# Designing a minibinder against a bacterial DUF86 protein

How does a small protein hold on to a surface that is both greasy and charged? Burying hydrophobic side chains pays, but burying a charge without a partner costs. That was the problem posed by this site on a bacterial DUF86 domain-containing protein.

Here is the target: MVFKRESIEDRLMKLDQALKVLEEYKSISWDKYQADIKIQWIIERGFIIIAEMVFDIGAHILSSIYREYCDEYEEIIKGVAGKQIISQNLAKGLEGFGGFRNVLIHEYVKLDAKKVYDALTAKLDILERFKKEIAEWVAKQG

And here is the 78-residue starting binder: SREERERERRFFRELKRLALEYARTGDERYLDEMERLIRSAIAEGVLKGRPGVSPPELARIVAELYRLDVVARLRRRR

Here is the predicted structure of the unmutated complex.
């Protein structure tokens, strides 16, 4: 696999779009969130897109530059932090996001609306920072 | 409890197996089996279900999510 700047930039654009959609709902009350299944579907889908972009970006960098292939999504975050592609503080803030992604995908039938709501209110800032730190790293590669 | 976790693990293992078989074959009988598995899990208290989503709809969503996960893992290696 060859490092492709454009592939990362395309994924950053999709990540940004998804973050902007979720930002519109950042201040929603729990009562309104739990009462509206359409909002829940939007947020759940948004998080799936965000997770795919985050891990695709990390995996691409590790495999294309460092020839490293991770078996688990949490390893991708640790790997890019260990290569100083993202800060250690950002990596700490992303702890558990791989597990959250797995729940969204593999445990959809029992997905706890409260957990997704808590992520909506707690995780958007750290995901925005991931976008920014990757964009900064990409700019330095030019 | 330990027994509850074991029932849940068996449910998810079988659900994954059926979803992947549907993805490989296109055989609608795997979706029917997934629907029956989901209905049984709800009846037994292993699963609460999702508001506004029927068991056959859940089966189709789960099958699509597993298909997407396979594609994502393959893409990650490229």
């Amino acid at each position: 696999m060859v490092f492709k700047r454009e592939s990362i930039e395309d994924r950053l654009m999709k990540l940004d779009q998804a973050l902007k959609v979720l930002e519109e709902y950042k201040s929603i009350s729990w009562d309104k969130y739990q009462a509206d299944i359409k909002i829940q579907w939007i947020i759940e889908r948004g998080f799936i897109i965000i997770a795919e972009m985050v891990f695709d970006i990390g995996a691409h960098i590790l495999s294309s530059i460092y020839r490293e292939y991770c078996d688990e999504y949490e390893e991708i975050i640790k790997g890019v932090a260990g290569k100083q592609i993202i800060s250690q503080n950002l990596a700490k803030g992303l702890e558990g996001f791989g597990g959250f992604r797995n729940v969204l995908i593999h445990e959809y039938v029992k997905l706890d609306a409260k957990k997704v709501y808590d992520a909506l209110t707690a995780k958007l800032d750290i995901l925005e920072r991931f976008k920014k730190e990757i964009a900064e790293w990409v700019a330095k590669q030019g | 409890s330990r027994e509850e976790r074991e029932r849940e693990r068996r449910f998810f293992r079988e659900l994954k197996r059926l979803a992947l078989e549907y993805a490989r074959t296109g055989d609608e009988r795997y979706l029917d089996e997934m629907e029956r598995l989901i209905r049984s899990a709800i009846a037994e208290g292993v699963l609460k279900g999702r508001p506004g989503v029927s068991p056959p709809e859940l089966a189709r969503i789960v099958a699509e999510l597993y298909r997407l996960d396979v594609v994502a893992r393959l893409r990650r290696r490229r």

The target offered a hydrophobic stretch, with Ile105 on a helix and Tyr108 and Val109 in the following loop, amid charged residues such as Glu44, Glu52, Arg101 and Lys110. The structures and binding effects I describe were all computed, so take them as plausible guesses rather than measurements.

At each step, a script made substitutions in the best binder so far, which I'll call the reference.

## p.Arg50Met

The p.Arg50Met variant's predicted affinity stayed about level with the reference. From a binder loop, Arg50 had formed a salt bridge with target Glu44, hydrogen-bonded to Tyr108, and touched Tyr108, Val109 and Leu111. Methionine kept only the packing on Tyr108. Perhaps those polar bonds barely repaid the cost of stripping water from arginine. The reference stayed.

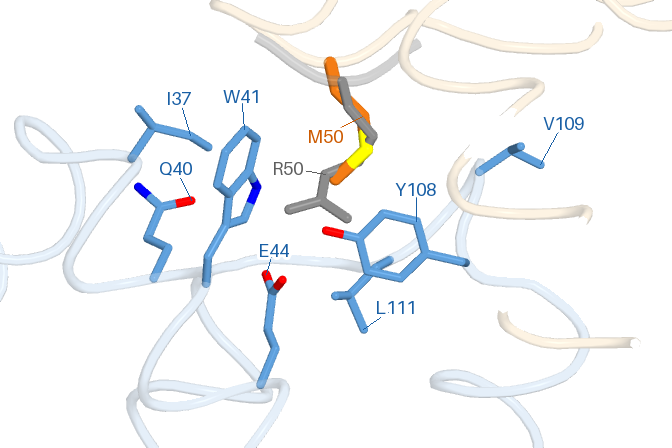
The p.Arg50Met site near target Glu44 and Tyr108, with the old side chain gray, the new one orange and target residues blue. In every panel, a dashed line is a polar contact in that particular model; the text follows the consensus of the predictions, so the two can differ.

## p.Phe12Asp and p.Asp69Trp

Together, p.Phe12Asp and p.Asp69Trp were a predicted loss for binding. Phe12, in the binder's first helix, had rested on target Glu107, Val109 and Lys110. Asp69, in its third, had paired with target Arg101 and hydrogen-bonded to His106. The variant could not be placed reliably and was dropped. Either charge on a packing surface or bulk at a polar one could have been responsible.

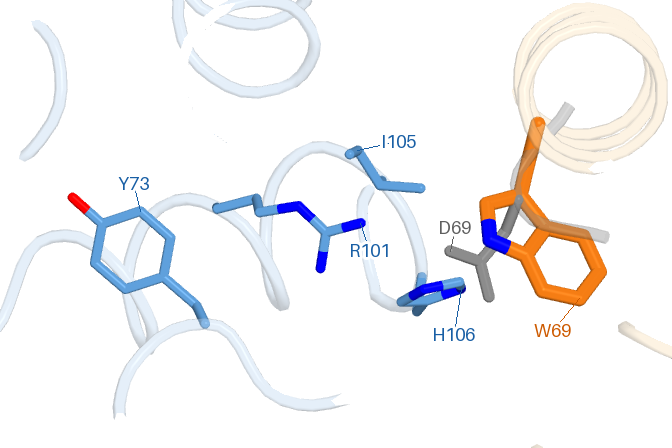
The p.Asp69Trp site with target Arg101, Ile105 and His106.

## p.Leu58Tyr

If I had to sum up the prediction for p.Leu58Tyr in a word, it'd be worse. Leu58, in the third helix, had lain against target Tyr108 and Val109. With tyrosine, no trustworthy binding arrangement emerged, possibly because the space suited neither a large ring nor its hydroxyl. Leucine stayed.

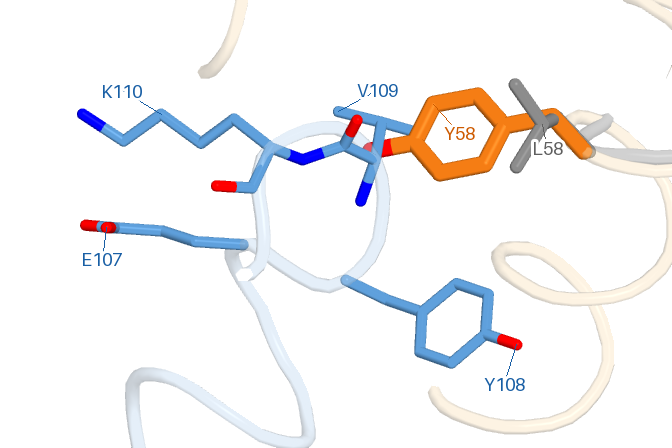
The p.Leu58Tyr variant overlaid on the reference pose, near target Tyr108 and Val109.

## p.Val53Ile and p.Glu57Ile

Next came p.Val53Ile with p.Glu57Ile, and predicted binding improved. Binder loop residue 53 touched target Trp41 before and after, while residue 57, in the third helix, had no consistent target contact either way. Isoleucine's extra carbon may have fitted the tryptophan better, but the contacts did not explain the gain or apportion credit. Both substitutions entered the reference.

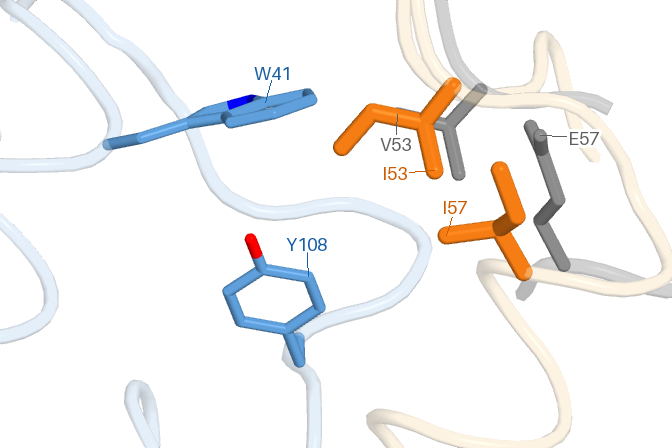
The p.Val53Ile and p.Glu57Ile sites with target Trp41 and Tyr108.

## p.Glu8Pro and p.Leu65Phe

With p.Glu8Pro and p.Leu65Phe, computed affinity sank far below the reference. Binder Glu8 had formed a salt bridge with target Lys110, and Leu65 had nestled against target Ile105 and Tyr108. The discarded variant had no dependable pose. Proline could have disrupted the first helix, or phenylalanine could have crowded the third helix's contact with the target.

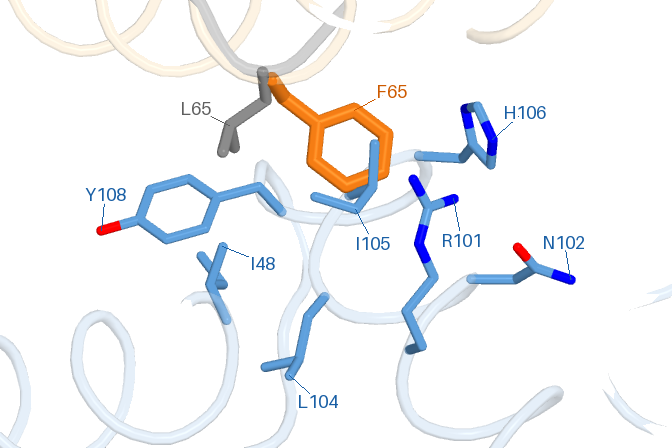
The p.Leu65Phe variant overlaid on the reference pose, near target Ile105 and Tyr108.

## p.Leu68Phe

The substitution p.Leu68Phe was a gain for modelled binding. Leu68, in the third helix, had only grazed target Arg45 and Ile48. Phenylalanine reached Ile48, Glu52 and Ile105, apparently filling space that leucine left open. Binder Tyr66 also gained a hydrogen bond to the target's His106 backbone, and binder Arg75 a salt bridge with Glu52. This became the reference.

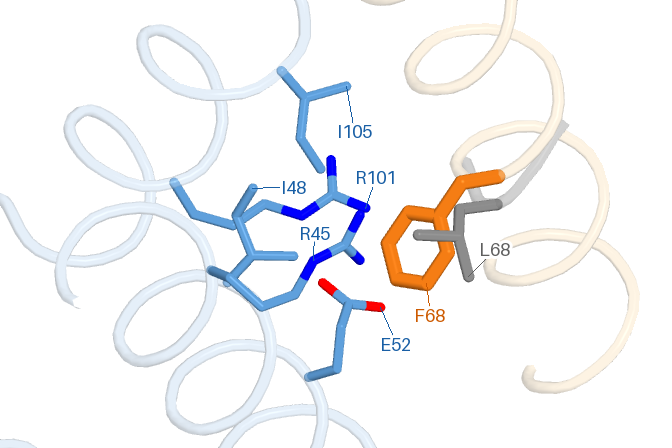
The p.Leu68Phe site with target Ile48, Glu52 and Ile105.

## p.Leu58Lys and p.Ile61Leu

For p.Leu58Lys with p.Ile61Leu, my summary of the prediction would be much worse. Both original third-helix residues had pressed on target Tyr108, and Leu58 also on Val109. No convincing complex was found, so neither substitution was kept. Burying lysine's charge was a plausible cause, although the reshaped residue 61 could also have contributed.

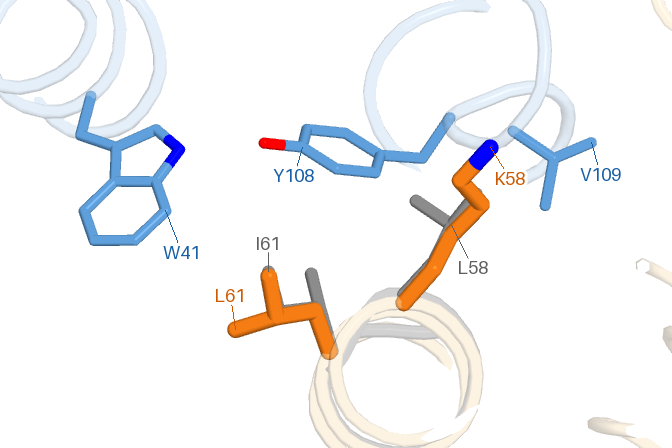
The p.Leu58Lys and p.Ile61Leu variant overlaid on the reference pose, near target Tyr108 and Val109.

## p.Phe12Met

Then came p.Phe12Met, and computed binding improved. Methionine touched the same target residues as phenylalanine: Glu107, Val109 and Lys110. The difference lay elsewhere, as binder Ile38 and Val62 now met Val109 too. My inference was that a flexible, still hydrophobic side chain let the binder close around that valine. Met12 joined the reference.

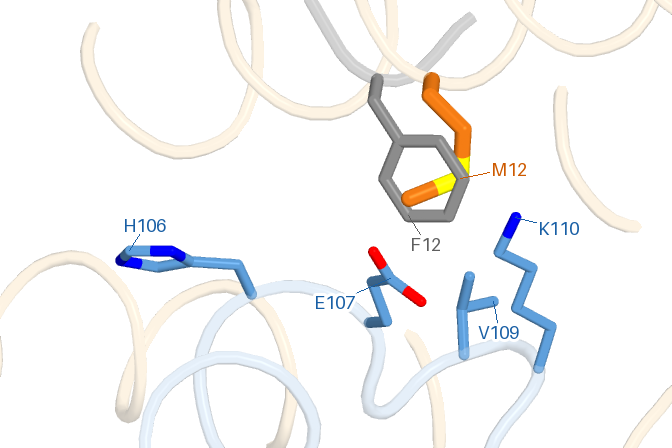
The p.Phe12Met site with target Glu107, Val109 and Lys110.

## p.Arg50Trp

The p.Arg50Trp variant's expected affinity fell far below the reference. Tryptophan still touched target Tyr108, Val109 and Leu111, but lost arginine's polar bonds. Since methionine had shed those harmlessly in an earlier reference, I suspected the rigid bulk. In keeping with that, binder Ile38 and Val62 lost contact with Val109, and Ile53 with Tyr108. Arginine stayed.

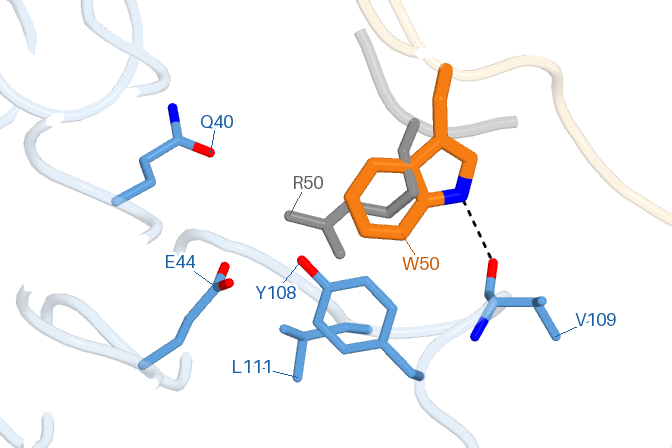
The p.Arg50Trp site with target Glu44, Tyr108, Val109 and Leu111.

## p.Leu47Gln and p.Leu65Val

Combined, p.Leu47Gln and p.Leu65Val were a large predicted loss. Binder loop residue Leu47 had covered target Val109 and Lys110, while Leu65 had met Ile105 and Tyr108. The variant's placement was uncertain, and it was set aside. One leucine had become polar and the other shorter, so either could have weakened the hydrophobic packing.

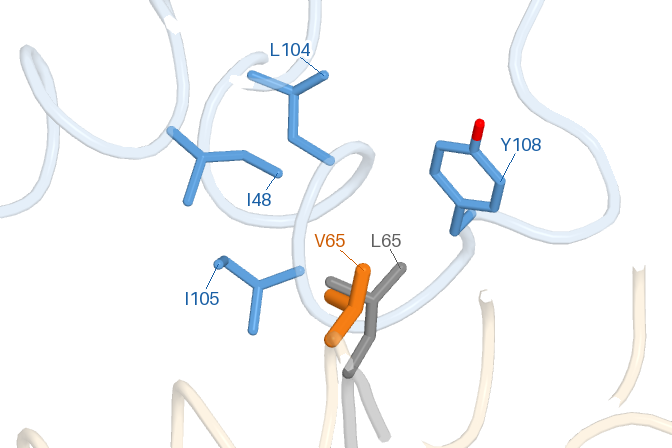
The p.Leu65Val site with target Ile105 and Tyr108.

## p.Ile61Met

In a word, the forecast for p.Ile61Met was worse. Methionine still touched target Tyr108, but binder Arg50 lost a hydrogen bond to that tyrosine, and binder Ile53 lost contact with both it and Ile37. Isoleucine's compact, branched shape may have helped seat the tyrosine against the binder's loop. Ile61 was retained.

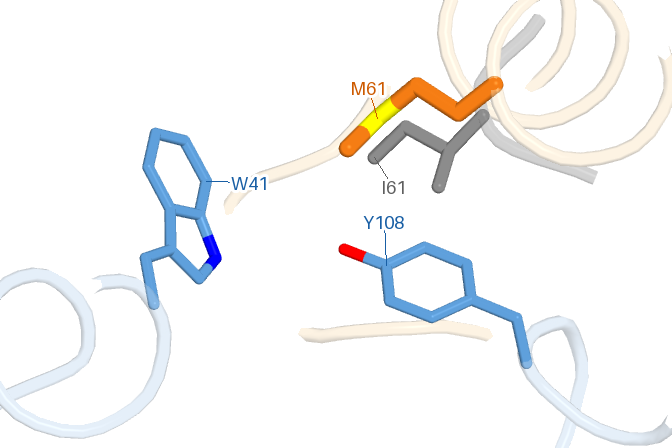
The p.Ile61Met site with target Trp41 and Tyr108.

## p.Phe68Tyr and p.Asp69Ser

With p.Phe68Tyr and p.Asp69Ser, modelled binding worsened sharply. Tyrosine hydrogen-bonded to target Glu52 but left Ile48 and Ile105. Serine gave up aspartate's bonds to Arg101 and His106, only brushing Ile105 and His106. Binder Arg50 also lost contacts with Tyr108 and Val109. The new hydrogen bond seemed poor compensation, though I couldn't divide the blame. Neither substitution was kept.

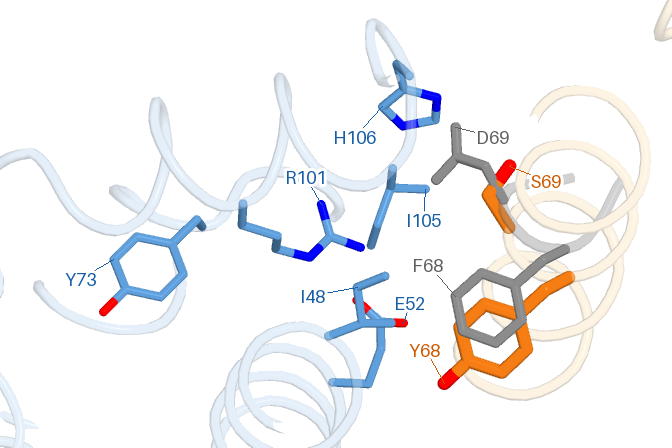
The p.Phe68Tyr and p.Asp69Ser sites with target Ile48, Glu52, Arg101 and His106.

## p.Glu8Gln

The p.Glu8Gln variant's computed affinity remained close to the reference. Neutral glutamine lost the salt bridge and packing with target Lys110. Binder Ile53 also slipped off Tyr108, and binder Arg76 lost a hydrogen bond to the Glu52 backbone. The Lys110 bridge apparently added little, as is common where water competes for charges. The reference kept Glu8.

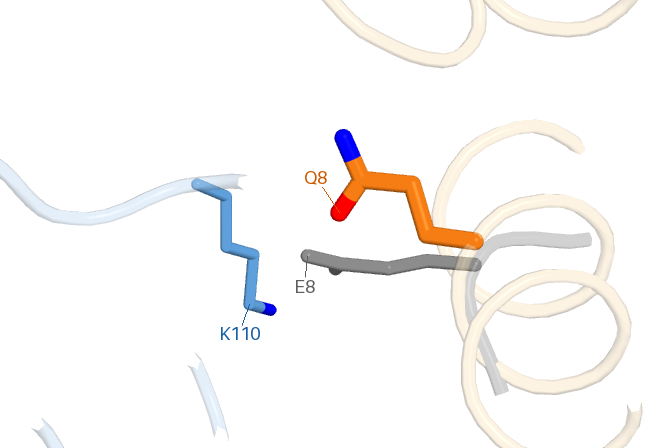
The p.Glu8Gln site with target Lys110.

## p.Arg76Leu

The substitution p.Arg76Leu was predicted to be roughly binding-neutral. Near the third helix's end, Arg76 had paired with target Glu52 and Asp56, hydrogen-bonded to Tyr73, and touched Phe55 and Ala59. Leucine simply leaned on target Tyr73 and Ile76, while binder Arg50 lost Leu111 and Ile53 lost Ile37. New packing and relief of repulsion from target Arg101 may have offset the losses. The reference was unchanged.

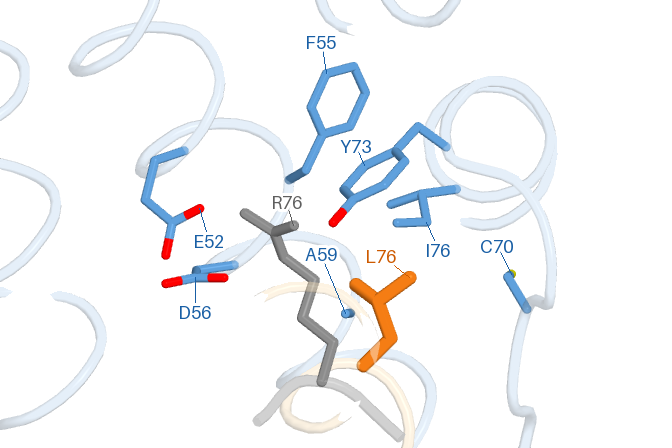
The p.Arg76Leu site with target Glu52, Asp56, Tyr73 and Ile76.

## p.Leu47Val and p.Gly49Gln

My word for the prediction on p.Leu47Val with p.Gly49Gln would be neutral. In the binder's loop, valine kept target Val109 but lost Lys110, and glutamine gave up glycine's faint touch on Val109. Binder Arg50 traded contacts with Tyr108 and Val109 for a hydrogen bond to target Gln40. The loop seemed able to adjust, but neither substitution was adopted.

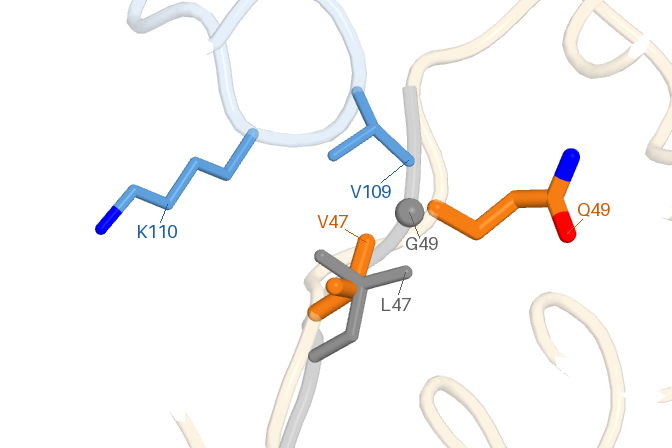
The p.Leu47Val and p.Gly49Gln sites with target Val109 and Lys110.

## p.Leu47Gln and p.Arg73Glu

For p.Leu47Gln with p.Arg73Glu, predicted binding worsened greatly. Glutamine scarcely reached target Val109 and Lys110. Glutamate, in the third helix, removed a like-charge encounter with target Arg101 but lost arginine's packing on target Tyr73. Binder Met12 also lost Lys110, and binder Arg76 lost Phe55 and its bond to the Glu52 backbone. Gln47 had now appeared in two poor variants, which suggested a need for hydrophobicity, but it was never tested alone. The reference stood.

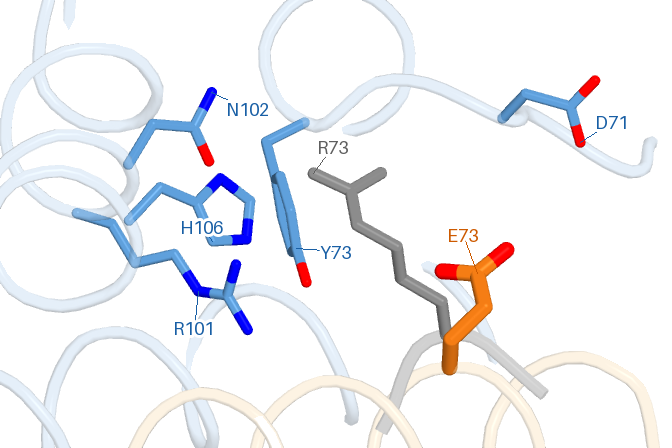
The p.Arg73Glu site with target Tyr73 and Arg101.

## The resulting design

The best design carried p.Phe12Met, p.Val53Ile, p.Glu57Ile and p.Leu68Phe. It was predicted to bind far better than the start, with a confidently modelled interface.

Its sequence was: SREERERERRFMRELKRLALEYARTGDERYLDEMERLIRSAIAEGVLKGRPGISPPILARIVAELYRFDVVARLRRRR

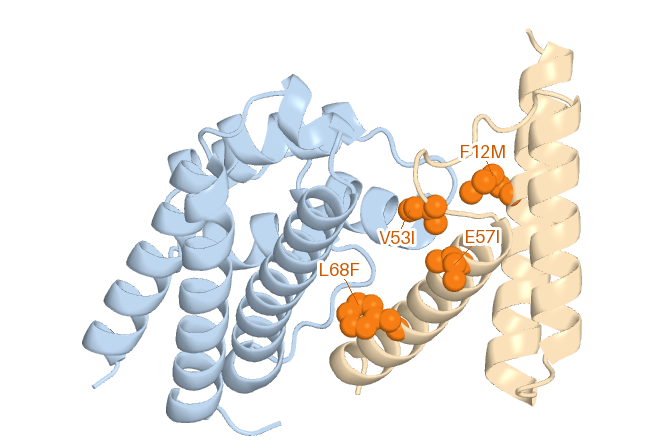
The final complex, with the target pale blue, the binder pale orange and side chains that differ from the start as orange spheres.

## What this target wants

Above all, the predictions favored well-fitted hydrophobic side chains around target Ile105, Tyr108 and Val109. Binder Phe11, Met12, Leu15, Ile38, Leu47 and Val62 surrounded the valine, while Leu58, Ile61 and Leu65 held the tyrosine. Flexible methionine suited position 12, and phenylalanine at 68 extended the packing to target Ile48. Isoleucine at 53, against target Trp41, was favored together with isoleucine at 57.

Among polar contacts, the bridges from binder positions 8, 50 and 76 could each be given up at little predicted cost. Asp69, facing target Arg101 and His106, seemed worth keeping, although it was only replaced in pairs.

The predictions argued against large rings at 50 and 58 and against methionine at 61. Less certainly, because the substitutions came in pairs, they disfavored proline at 8, polar or charged residues at 12, 47 and 58, resizing Leu65, and adding a hydroxyl at 68.